Designing an antibody Fv against a Brevundimonas DUF6894 protein

The target is a DUF6894 domain-containing protein from Brevundimonas.

Target sequence: MTCGTAYHPLYRFALFGHHSAFCAEIAAATDDDAYREALRFMGELLKEGDTGRDDGFSYRVTVTAIDGRRICDITSCGANHASRD

Starting Fv, numbered sequentially along each chain: VH: EVQLVESGPALVKPTQTLTLTCSFSGFSLSTSGVNISWIRQPPGKALEWLALIDGSDEGSYITYSSSLKTRLTISKDTSKSQVVLTMTNMDPVDTATYYCARVSFDEEDAQMEIDLWGRGTLVTVSS VL: QPVLTQPPSASGTPGQRVTISCSGSSSNNEVAVVSWYQQVPGTAPKLLIYGNNKRPSGVPDRFSGSKSATSASLAISGLQSEDEADYYCAAYFYSGGLQAVFGGGTKLTVL

Here is the predicted structure of the unmutated complex.
């Protein structure tokens, strides 16, 4: 048995946020790699996204394999009560 | 009436910075799943995606073409219904028609598409 | 970086059915969800097909999209002279960030 090329299956990546929503395909070698990429993305959203709102923020990132298997569903939310405006 | 209109200089000299403005009307970026993107097309060549910005009020999600990201900046002014693209260090190979476009996420069908294009503005980079 | 590959040209005579393919460069054979754009020379592109196979309002039903395991296809039946245009497939990939990718385009000639 030989493995002549690396397979990178496609996964459906989707973001559902308060004012941000999009989807894309992600190529990843394994389900765990797709999950880790979703975690990395959630971290970027929390660091640089629209999280300063006094009415709160909510992000949901999902990854689904092309065959329909759900790989992950990651959510975050918070509110910035330190805003005085 | 829903529309997008690009504006900016028709001629830019090499090394200068290009600034393009997309003025949109008839829709709001605050609408769920609505984004603005810039795409360019050199004469006689294929479409090339440049950047995307979402409708978030603060800390907008922004993404750039990986090959051009060090030269691009996208921003928005929601009070003016405008999105601005800046591209530094222009070169004759950057001569192209520049389009702004609306990119919509259809949550029900789980897909993204460009559902509205501006008419484009030709930018020539020449000494 | 993901690539979408299209044939550079296609041709047909009025009334014929023509297909234009769009395939990925990845080693798995699955094709991303694609949209198709028509660009009549000298004009901006317009959306023709989204979600592989859906037509927006105003697009004639002689335009159709489909997907197999290895490629997406745009089909034009009942070919007309006004269908002479460039056709682009596009998809969205996440690779260190959201990236939109266009195919290289297919110039359709109506003979």
């Amino acid at each position: 048995m030989t493995c002549g090329t690396a397979y990178h299956p496609l996964y459906r990546f989707a973001l559902f946020g308060h004012h941000s929503a999009f989807c894309a395909e992600i190529a990843a070698a394994t389900d765990d790699d797709a999950y880790r990429e979703a975690l990395r993305f959630m971290g970027e959203l929390l660091k640089e996204g629209d999280t300063g709102r006094d009415d709160g923020f909510s992000y949901r990132v999902t990854v689904t394999a092309i065959d329909g298997r759900r790989i992950c569903d990651i959510t975050s939310c918070g509110a910035n009560h330190a805003s005085r405006d | 009436e829903v529309q997008l209109v690009e504006s900016g200089p028709a001629l830019v000299k090499p090394t200068q910075t290009l600034t393009l403005t997309c003025s949109f009307s008839g829709f709001s970026l605050s609408t769920s799943g609505v984004n603005i993107s810039w795409i360019r097309q050199p004469p006689g060549k294929a479409l090339e995606w440049l950047a995307l910005i979402d409708g978030s009020d603060e800390g907008s999600y922004i993404t750039y073409s990986s090959s051009l990201k060090t030269r691009l900046t996208i921003s928005k002014d929601t009070s003016k219904s405008q999105v601005v693209l800046t591209m530094t260090n222009m070169d004759p190979v950057d001569t192209a028609t520049y389009y702004c476009a609306r990119v919509s996420f259809d949550e029900e069908d789980a897909q993204m598409e460009i559902d509205l294009w501006g008419r484009g503005t030709l930018v020539t980079v020449s000494s | 970086q993901p690539v979408l590959t299209q044939p550079p040209s296609a041709s047909g005579t009025p009334g014929q059915r023509v297909t234009i393919s769009c395939s990925g460069s990845s080693s798995n054979n699955e094709v991303a969800v694609v949209s198709w754009y028509q660009q009549v020379p000298g004009t901006a592109p317009k959306l023709l097909i989204y979600g592989n196979n859906k037509r927006p309002s105003g697009v004639p039903d002689r335009f159709s999209g489909s997907k197999s395991a290895t490629s997406a296809s745009l089909a034009i039946s009942g070919l007309q002279s006004e269908d002479e245009a460039d056709y682009y497939c596009a998809a969205y990939f996440y690779s260190g960030g959201l990236q939109a990718v266009f195919g290289g385009g297919t110039k359709l000639t109506v003979l």

None of these binders has been made or tested; all structures and binding effects are predictions.

Binding-wise, the variant with heavy I36L/E58T and light Y92F is predicted to be improved. Heavy Glu58 in CDR-H2 sits near the like-charged target Asp50, whereas Thr58 hydrogen bonds to it through side chain and backbone. Relief of repulsion plausibly helps, though no swap is isolated. Heavy residue 36 makes no lasting contact, and light Phe92 keeps the tyrosine's contact with target Ala24 and backbone bond with target Glu25. This becomes the best design so far.

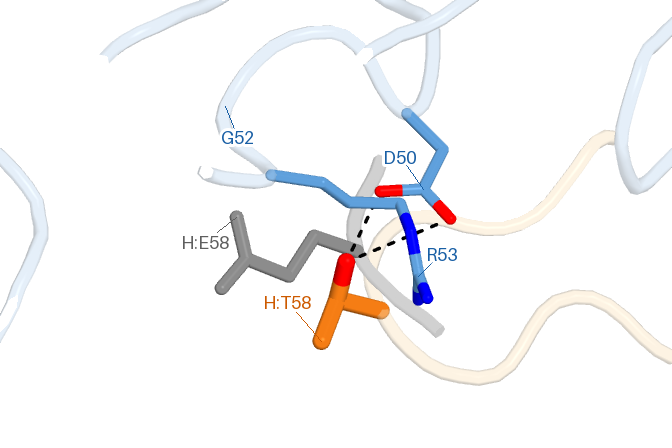
Heavy E58T near target Asp50 and Arg53, with the old side chain gray, the new one orange and target residues blue. Each close-up shows one of several predicted models, with close polar atoms joined by dashes; some don't hold up in repeat predictions, and the text doesn't count them.

In the variant with heavy S32R/Y61D and light Y94R, predicted recognition of the target is poorer than in the best design so far. Heavy Tyr61 lies against target Phe22 and Phe41, and light Tyr94 against target Phe13, Ile26, Glu37 and Phe41. With charged replacements those contacts go and the binder shifts. Light Arg94 finds a salt bridge to target Glu48, and heavy Arg32 reaches the loop around target His19, but apparently neither makes up for the lost aromatic packing. The swaps are dropped.

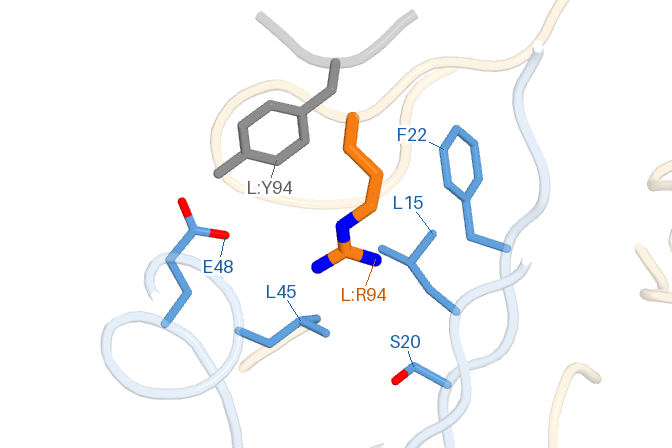
Light Y94R with target Phe22 and Glu48, the old binder laid onto the new pose.

Note on heavy Y61F/Q111G with light F93R: predicted binding goes down. Heavy Phe61 still meets target Phe22 and Phe41, light Arg93 still meets target Glu25, and heavy residue 111 remains peripheral. Apart from a lost backbone bond from heavy Thr58 to target Asp50, the contacts explain little. Nothing is kept.

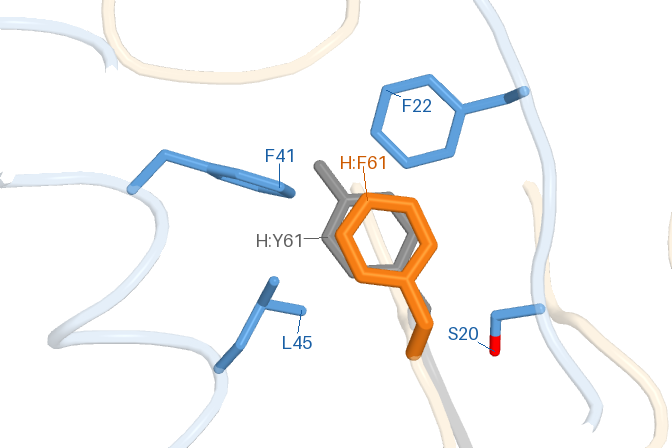
Heavy Y61F beside target Phe22, Phe41 and Leu45.

Light F92Y/Y94R/L98V is predicted to give a far poorer binder than the best design so far. These CDR-L3 positions normally pair with the backbone of target Glu25 and cover hydrophobic neighbours, including target Phe22 under light Leu98. The variant cannot be placed reliably on the target, so its contacts are unknown. It is set aside.

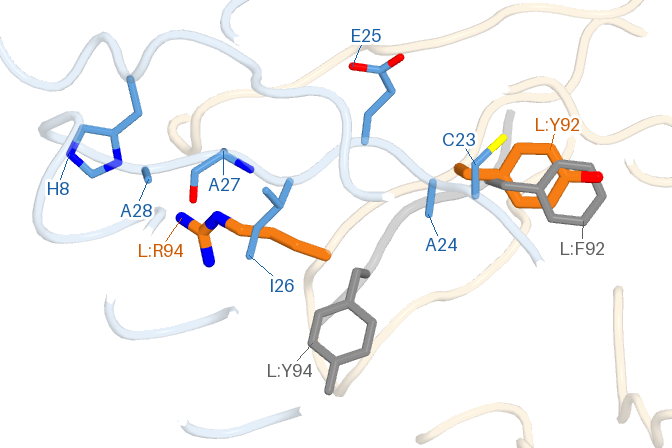
Light Y94R and F92Y along target Ala24 to Ile26, the variant laid onto the earlier design's pose.

Heavy N35Q with light A32P/F93V is computed to be favorable for binding. Heavy Gln35, a methylene longer than asparagine, hydrogen bonds to the backbone of target Ala21. In CDR-L1, light Pro32 adds target Leu10 to the alanine's contact with target Glu25. Light Val93 largely withdraws from that glutamate while light Val33 moves against it. Better reach and added nonpolar contact may both contribute, and all three swaps carry forward.

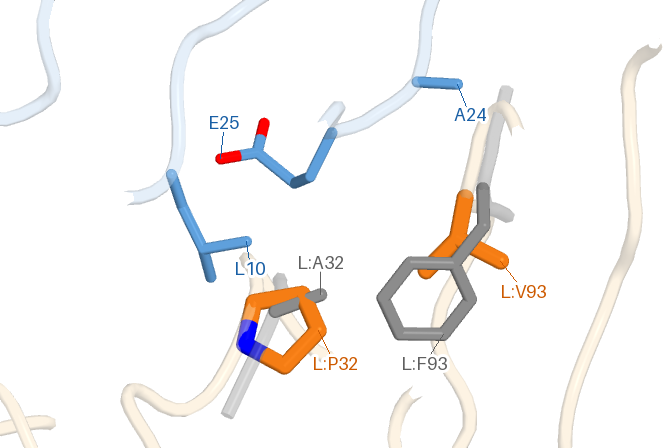
Light A32P and F93V beside target Leu10, Ala24 and Glu25.

Heavy A110L with light E30R/P56A is predicted to strengthen binding to the target. In CDR-H3, heavy Leu110 keeps a backbone bond to target Arg12 and adds contact with target Phe16, a natural partner for leucine. Light Arg30 loses the glutamate's bond to the backbone of target Leu10 but lies along both that residue and target Tyr7. Light residue 56 stays off the interface. Broader packing is a plausible cause, and this is now the best design so far.

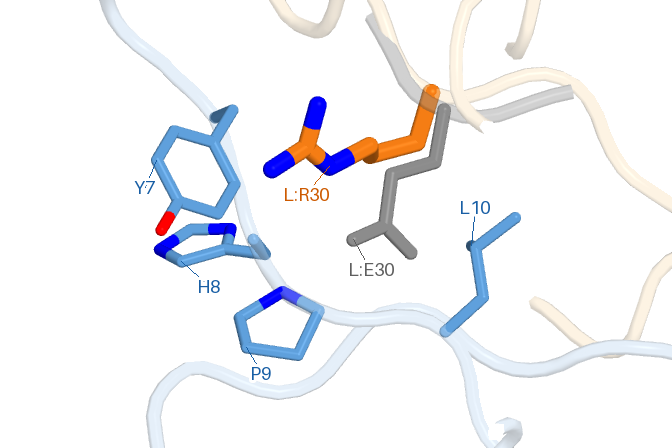
Light E30R beside target Tyr7 and Leu10.

Binding-wise, the variant with heavy Q35I/S56Y and light R30I is modelled as impaired. Heavy Ile35 cannot hydrogen bond to target Ala21 as glutamine does, and heavy Tyr56 loses the serine's bond to target Asp50. The binder repositions, with light Ile30 against target Phe13 and Phe41 instead of Tyr7 and Leu10. The swaps are discarded.

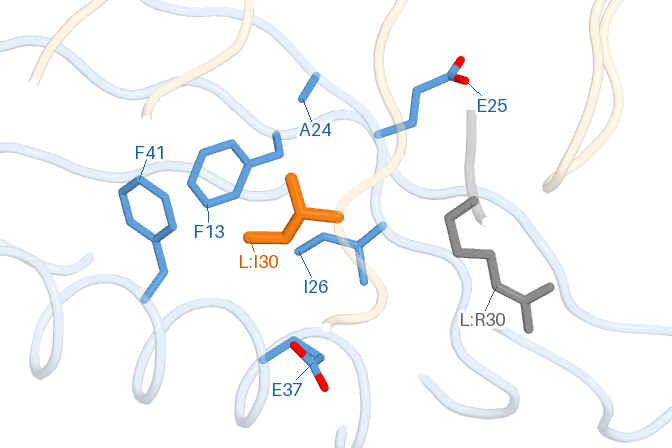
Light R30I with target Phe13 and Phe41, the old binder laid onto the new pose.

With heavy T58I and light S27F/L98T, predicted recognition is far poorer than in the best design so far. Heavy Ile58 lacks the hydroxyl that bonds to target Asp50, and light Phe27 finds no steady partner. Light Thr98 still touches target Phe22 and bonds to the backbone of target Ala21, but the binder shifts and heavy Gln35, Asp54 and Tyr61 lose contacts along that stretch. This rearrangement may explain the drop, and nothing carries forward.

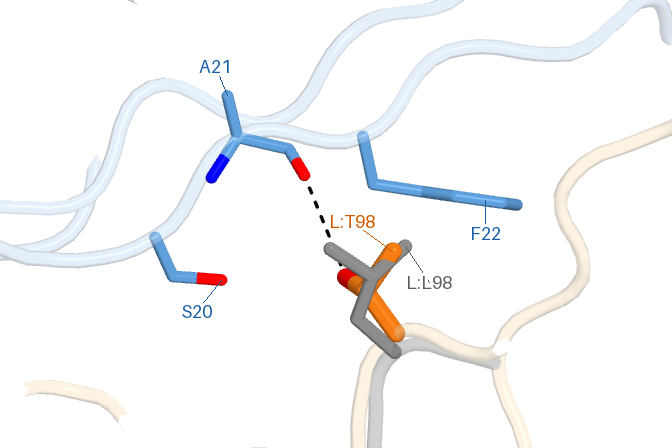
Light L98T with target Ala21 and Phe22, the old binder laid onto the new pose.

Note on light R30E/P32A/L98I: predicted binding goes down sharply. Light Glu30 hydrogen bonds to target Tyr7 and Leu10, light Ala32 loses the proline's contact with that leucine, and light Ile98 stays against target Phe22. Such modest changes do not readily explain so large a fall. The variant is dropped.

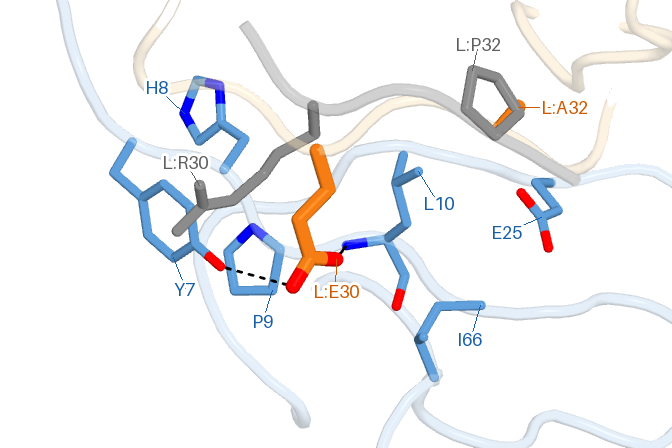
Light R30E and P32A beside target Tyr7, Leu10 and Glu25.

Heavy S32N/D54R with light G96A is expected to give a poorer binder than the best design so far. Heavy Asn32 and Arg54 add hydrogen bonds to the target's Gly17 to Ser20 backbone, while light Ala96 makes no lasting contact. Elsewhere, heavy Tyr61, light Asn28 and light Tyr94 lose target Phe22, Tyr7 and Ile26, respectively. The new polar bonds seem to come at the cost of packing, and the swaps are not kept.

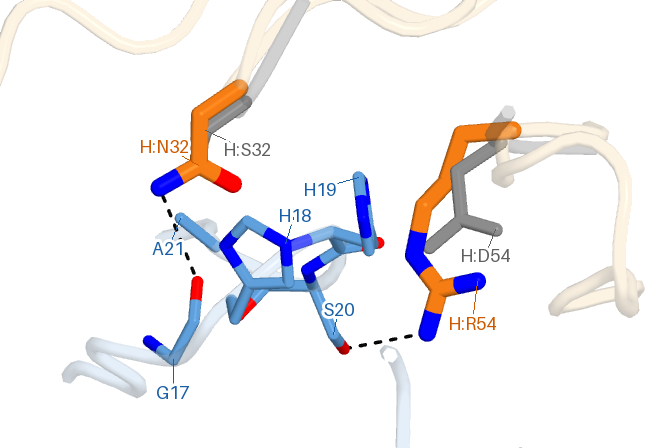
Heavy S32N and D54R beside target Gly17, His19 and Ser20.

Heavy D54S with light N29S/V33L is predicted to be roughly neutral for binding. Heavy Ser54 preserves the aspartate's hydrogen bond to target Ser20, light Leu33 gains a backbone bond to target Glu25, and light Ser29 gives up only glancing contacts. New backbone bonds from CDR-H2 to target His19 may offset losses at target Asp50, His8 and Leu10. The best design so far stands.

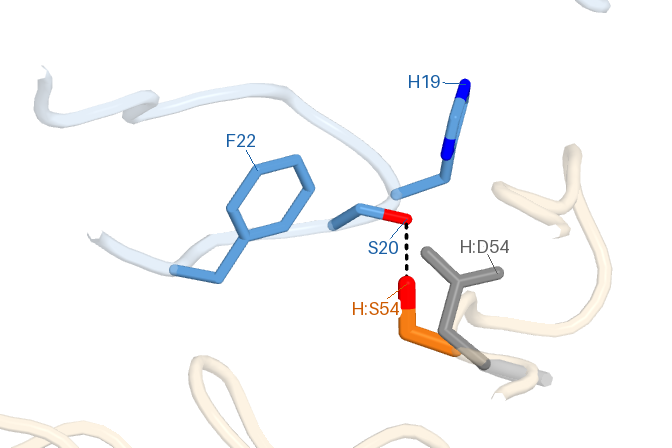
Heavy D54S beside target His19 and Ser20.

Heavy D54N with light R30P/V93G is computed to weaken binding to the target. Each swapped position keeps its partners, but light Asn28 lets go of target Tyr7 and His8, and heavy Thr58 loses its bond to target Asp50. Proline and glycine alter backbone flexibility, so the effect could be indirect. The variant is set aside.

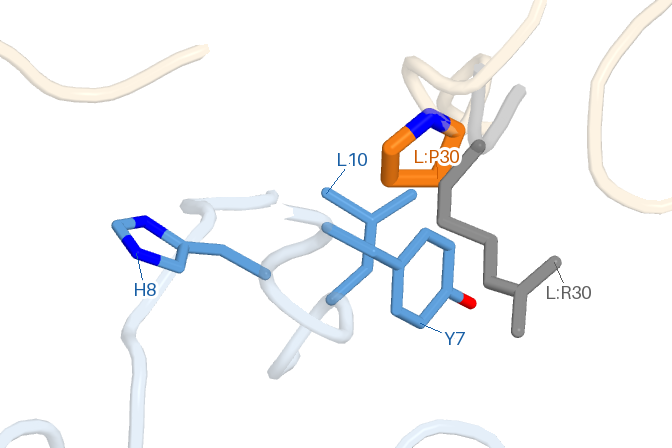
Light R30P beside target Tyr7, His8 and Leu10.

Binding-wise, the heavy Q35I/S56Y/G59K variant is predicted to be about unchanged. Hydrogen bonds to target Ala21 and Asp50 disappear, while heavy Lys59 reaches the backbone of target Glu48. The first two swaps fare worse alongside light R30I, suggesting that either that swap is costly or the lysine compensates here. The variant is not adopted.

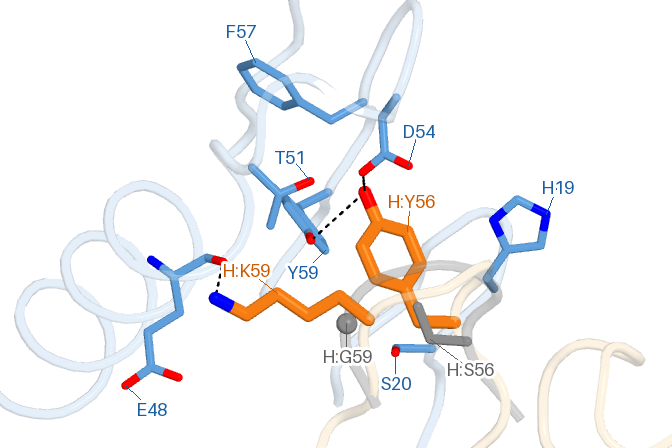
Heavy S56Y and G59K with target His19 and Glu48.

With heavy S32N/F105Y and light R30Q, modelled recognition is poorer than in the best design so far. Heavy Tyr105 keeps target Ala21, Phe22 and Cys23 but loses target Phe16, and heavy Asn32 only grazes the surface. Light Gln30 adds hydrogen bonds to target Tyr7 and Leu10 as light Asn28 loses its bond to target His8. No single cause stands out, and the swaps are dropped.

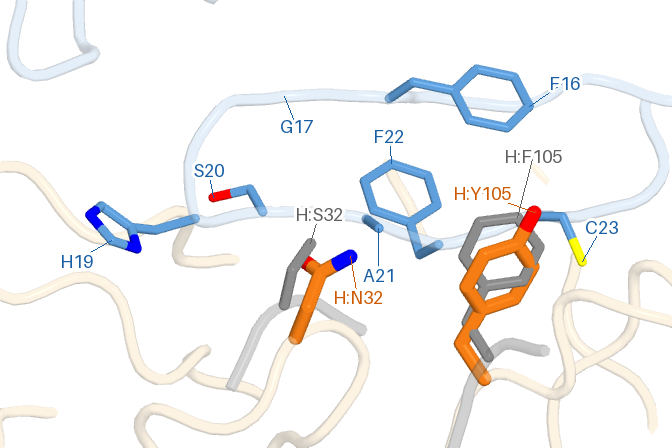
Heavy F105Y and S32N with target Phe16, Ala21 and Phe22.

Note on heavy D54N with light S26P/G96V: predicted binding stays about level. Heavy Asn54 holds target Ser20 as the aspartate does, suggesting that the charge is dispensable. Light residues 26 and 96 make little or no contact before or after. Heavy Thr58 trades its bond to target Asp50 for contact with target Arg53. The best design so far is retained.

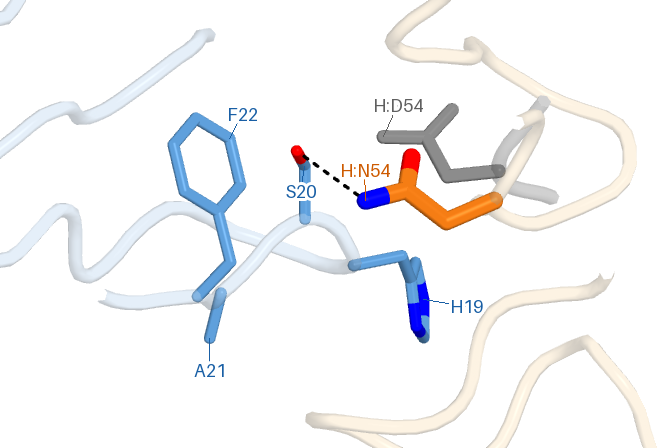
Heavy D54N beside target His19 and Ser20.

Heavy F105V/L110A with light N28D is predicted to give a poorer binder than the best design so far. The smaller heavy Val105 no longer reaches target Phe16 or Cys23, although heavy Ala110 keeps the leucine's partners. Light Asp28 gives up the asparagine's hold on target Tyr7 and His8. Lost contact on either chain could be responsible, and none of the swaps is kept.

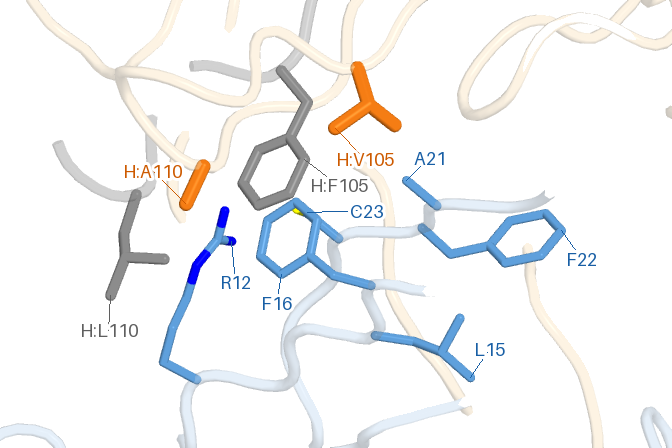
Heavy F105V and L110A with target Arg12, Phe16 and Cys23.

Heavy F105Y with light F92L/L98I is computed to be strongly unfavorable for binding. Heavy Tyr105 retains the phenylalanine's partners, but heavy Glu107 and Leu110 come away from target Phe16, so the added hydroxyl may disturb this patch. Light Leu92 keeps its backbone bond but loses target Ala24, while light Ile98 adds target Phe41. The contacts only partly explain the size of the drop. The variant is discarded.

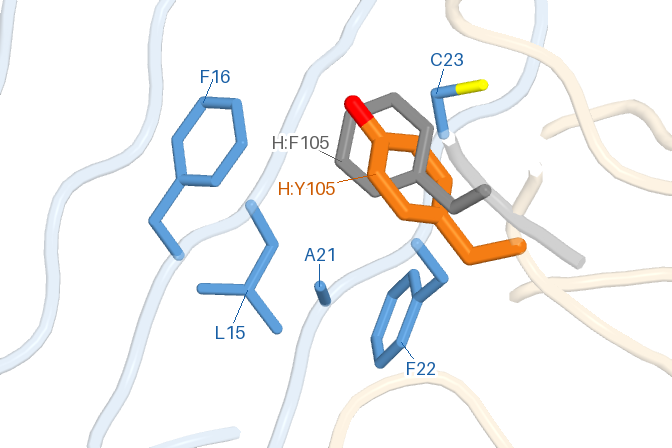
Heavy F105Y beside target Phe16, Phe22 and Cys23.

Heavy T58A with light Y94D/L98I is predicted to weaken binding to the target. Light Asp94 keeps the backbone bond to target Glu25 but loses target Phe13 and Phe41, and its charge probably repels nearby target Glu37. Heavy Ala58 touches target Asp50 without hydrogen bonding, and light Ile98 remains on target Phe22. These swaps are dropped too.

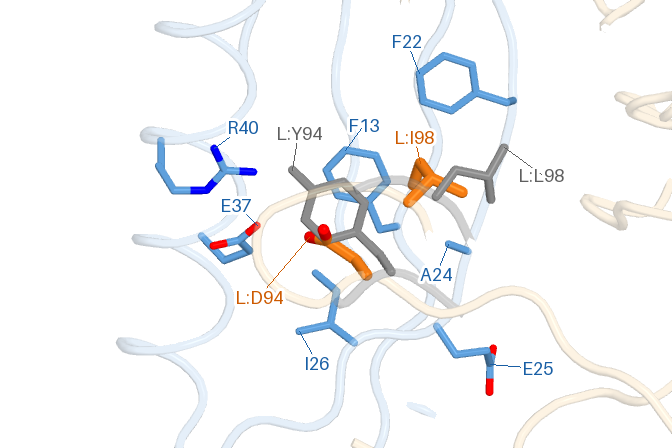
Light Y94D and L98I with target Phe13, Phe22, Ile26 and Glu37.

The best design overall carries heavy N35Q/I36L/E58T/A110L and light E30R/A32P/P56A/Y92F/F93V, and is predicted to bind far better than the start, with a confidently modelled interface.

Final sequence: VH: EVQLVESGPALVKPTQTLTLTCSFSGFSLSTSGVQLSWIRQPPGKALEWLALIDGSDTGSYITYSSSLKTRLTISKDTSKSQVVLTMTNMDPVDTATYYCARVSFDEEDLQMEIDLWGRGTLVTVSS VL: QPVLTQPPSASGTPGQRVTISCSGSSSNNRVPVVSWYQQVPGTAPKLLIYGNNKRASGVPDRFSGSKSATSASLAISGLQSEDEADYYCAAFVYSGGLQAVFGGGTKLTVL

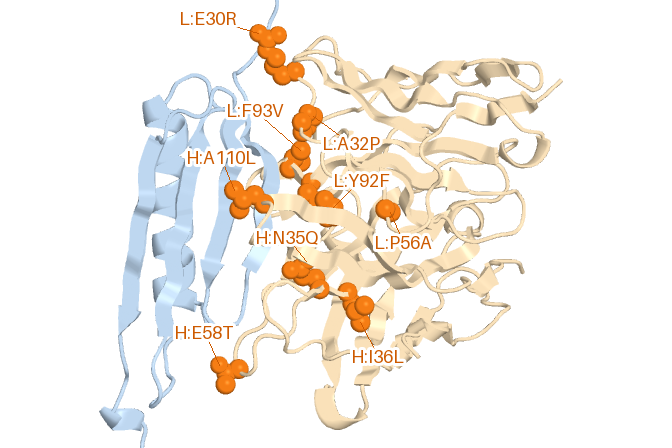
The final complex, with the target pale blue, the binder pale orange and side chains that differ from the start as orange spheres.

The predictions favor a binder that pairs its CDR-L3 backbone with target Glu25 and covers the surrounding hydrophobic surface. That means aromatic light Phe92 and Tyr94 along the strand, light Leu98 and heavy Tyr61 on target Phe22, and heavy Phe105 and Leu110 on target Phe16. Around target Tyr7 to Leu10, they favor the amide of light Asn28, the long side chain of light Arg30 and the ring of light Pro32.

Polar positions look more forgiving. Heavy residue 54 can bond to target Ser20 as aspartate, asparagine or serine. Heavy Gln35 and an uncharged heavy Thr58 belong to improved variants, though their hydrogen bonds can be lost without a net predicted cost.

The predictions argue against acidic side chains crowding target Asp50 or Glu37, and against replacing heavy Tyr61 or Phe105 or light Arg30, Tyr94 or Leu98, where even the conservative swaps tried appear only in poorer variants. Because the swaps come in groups, each of these preferences remains an inference.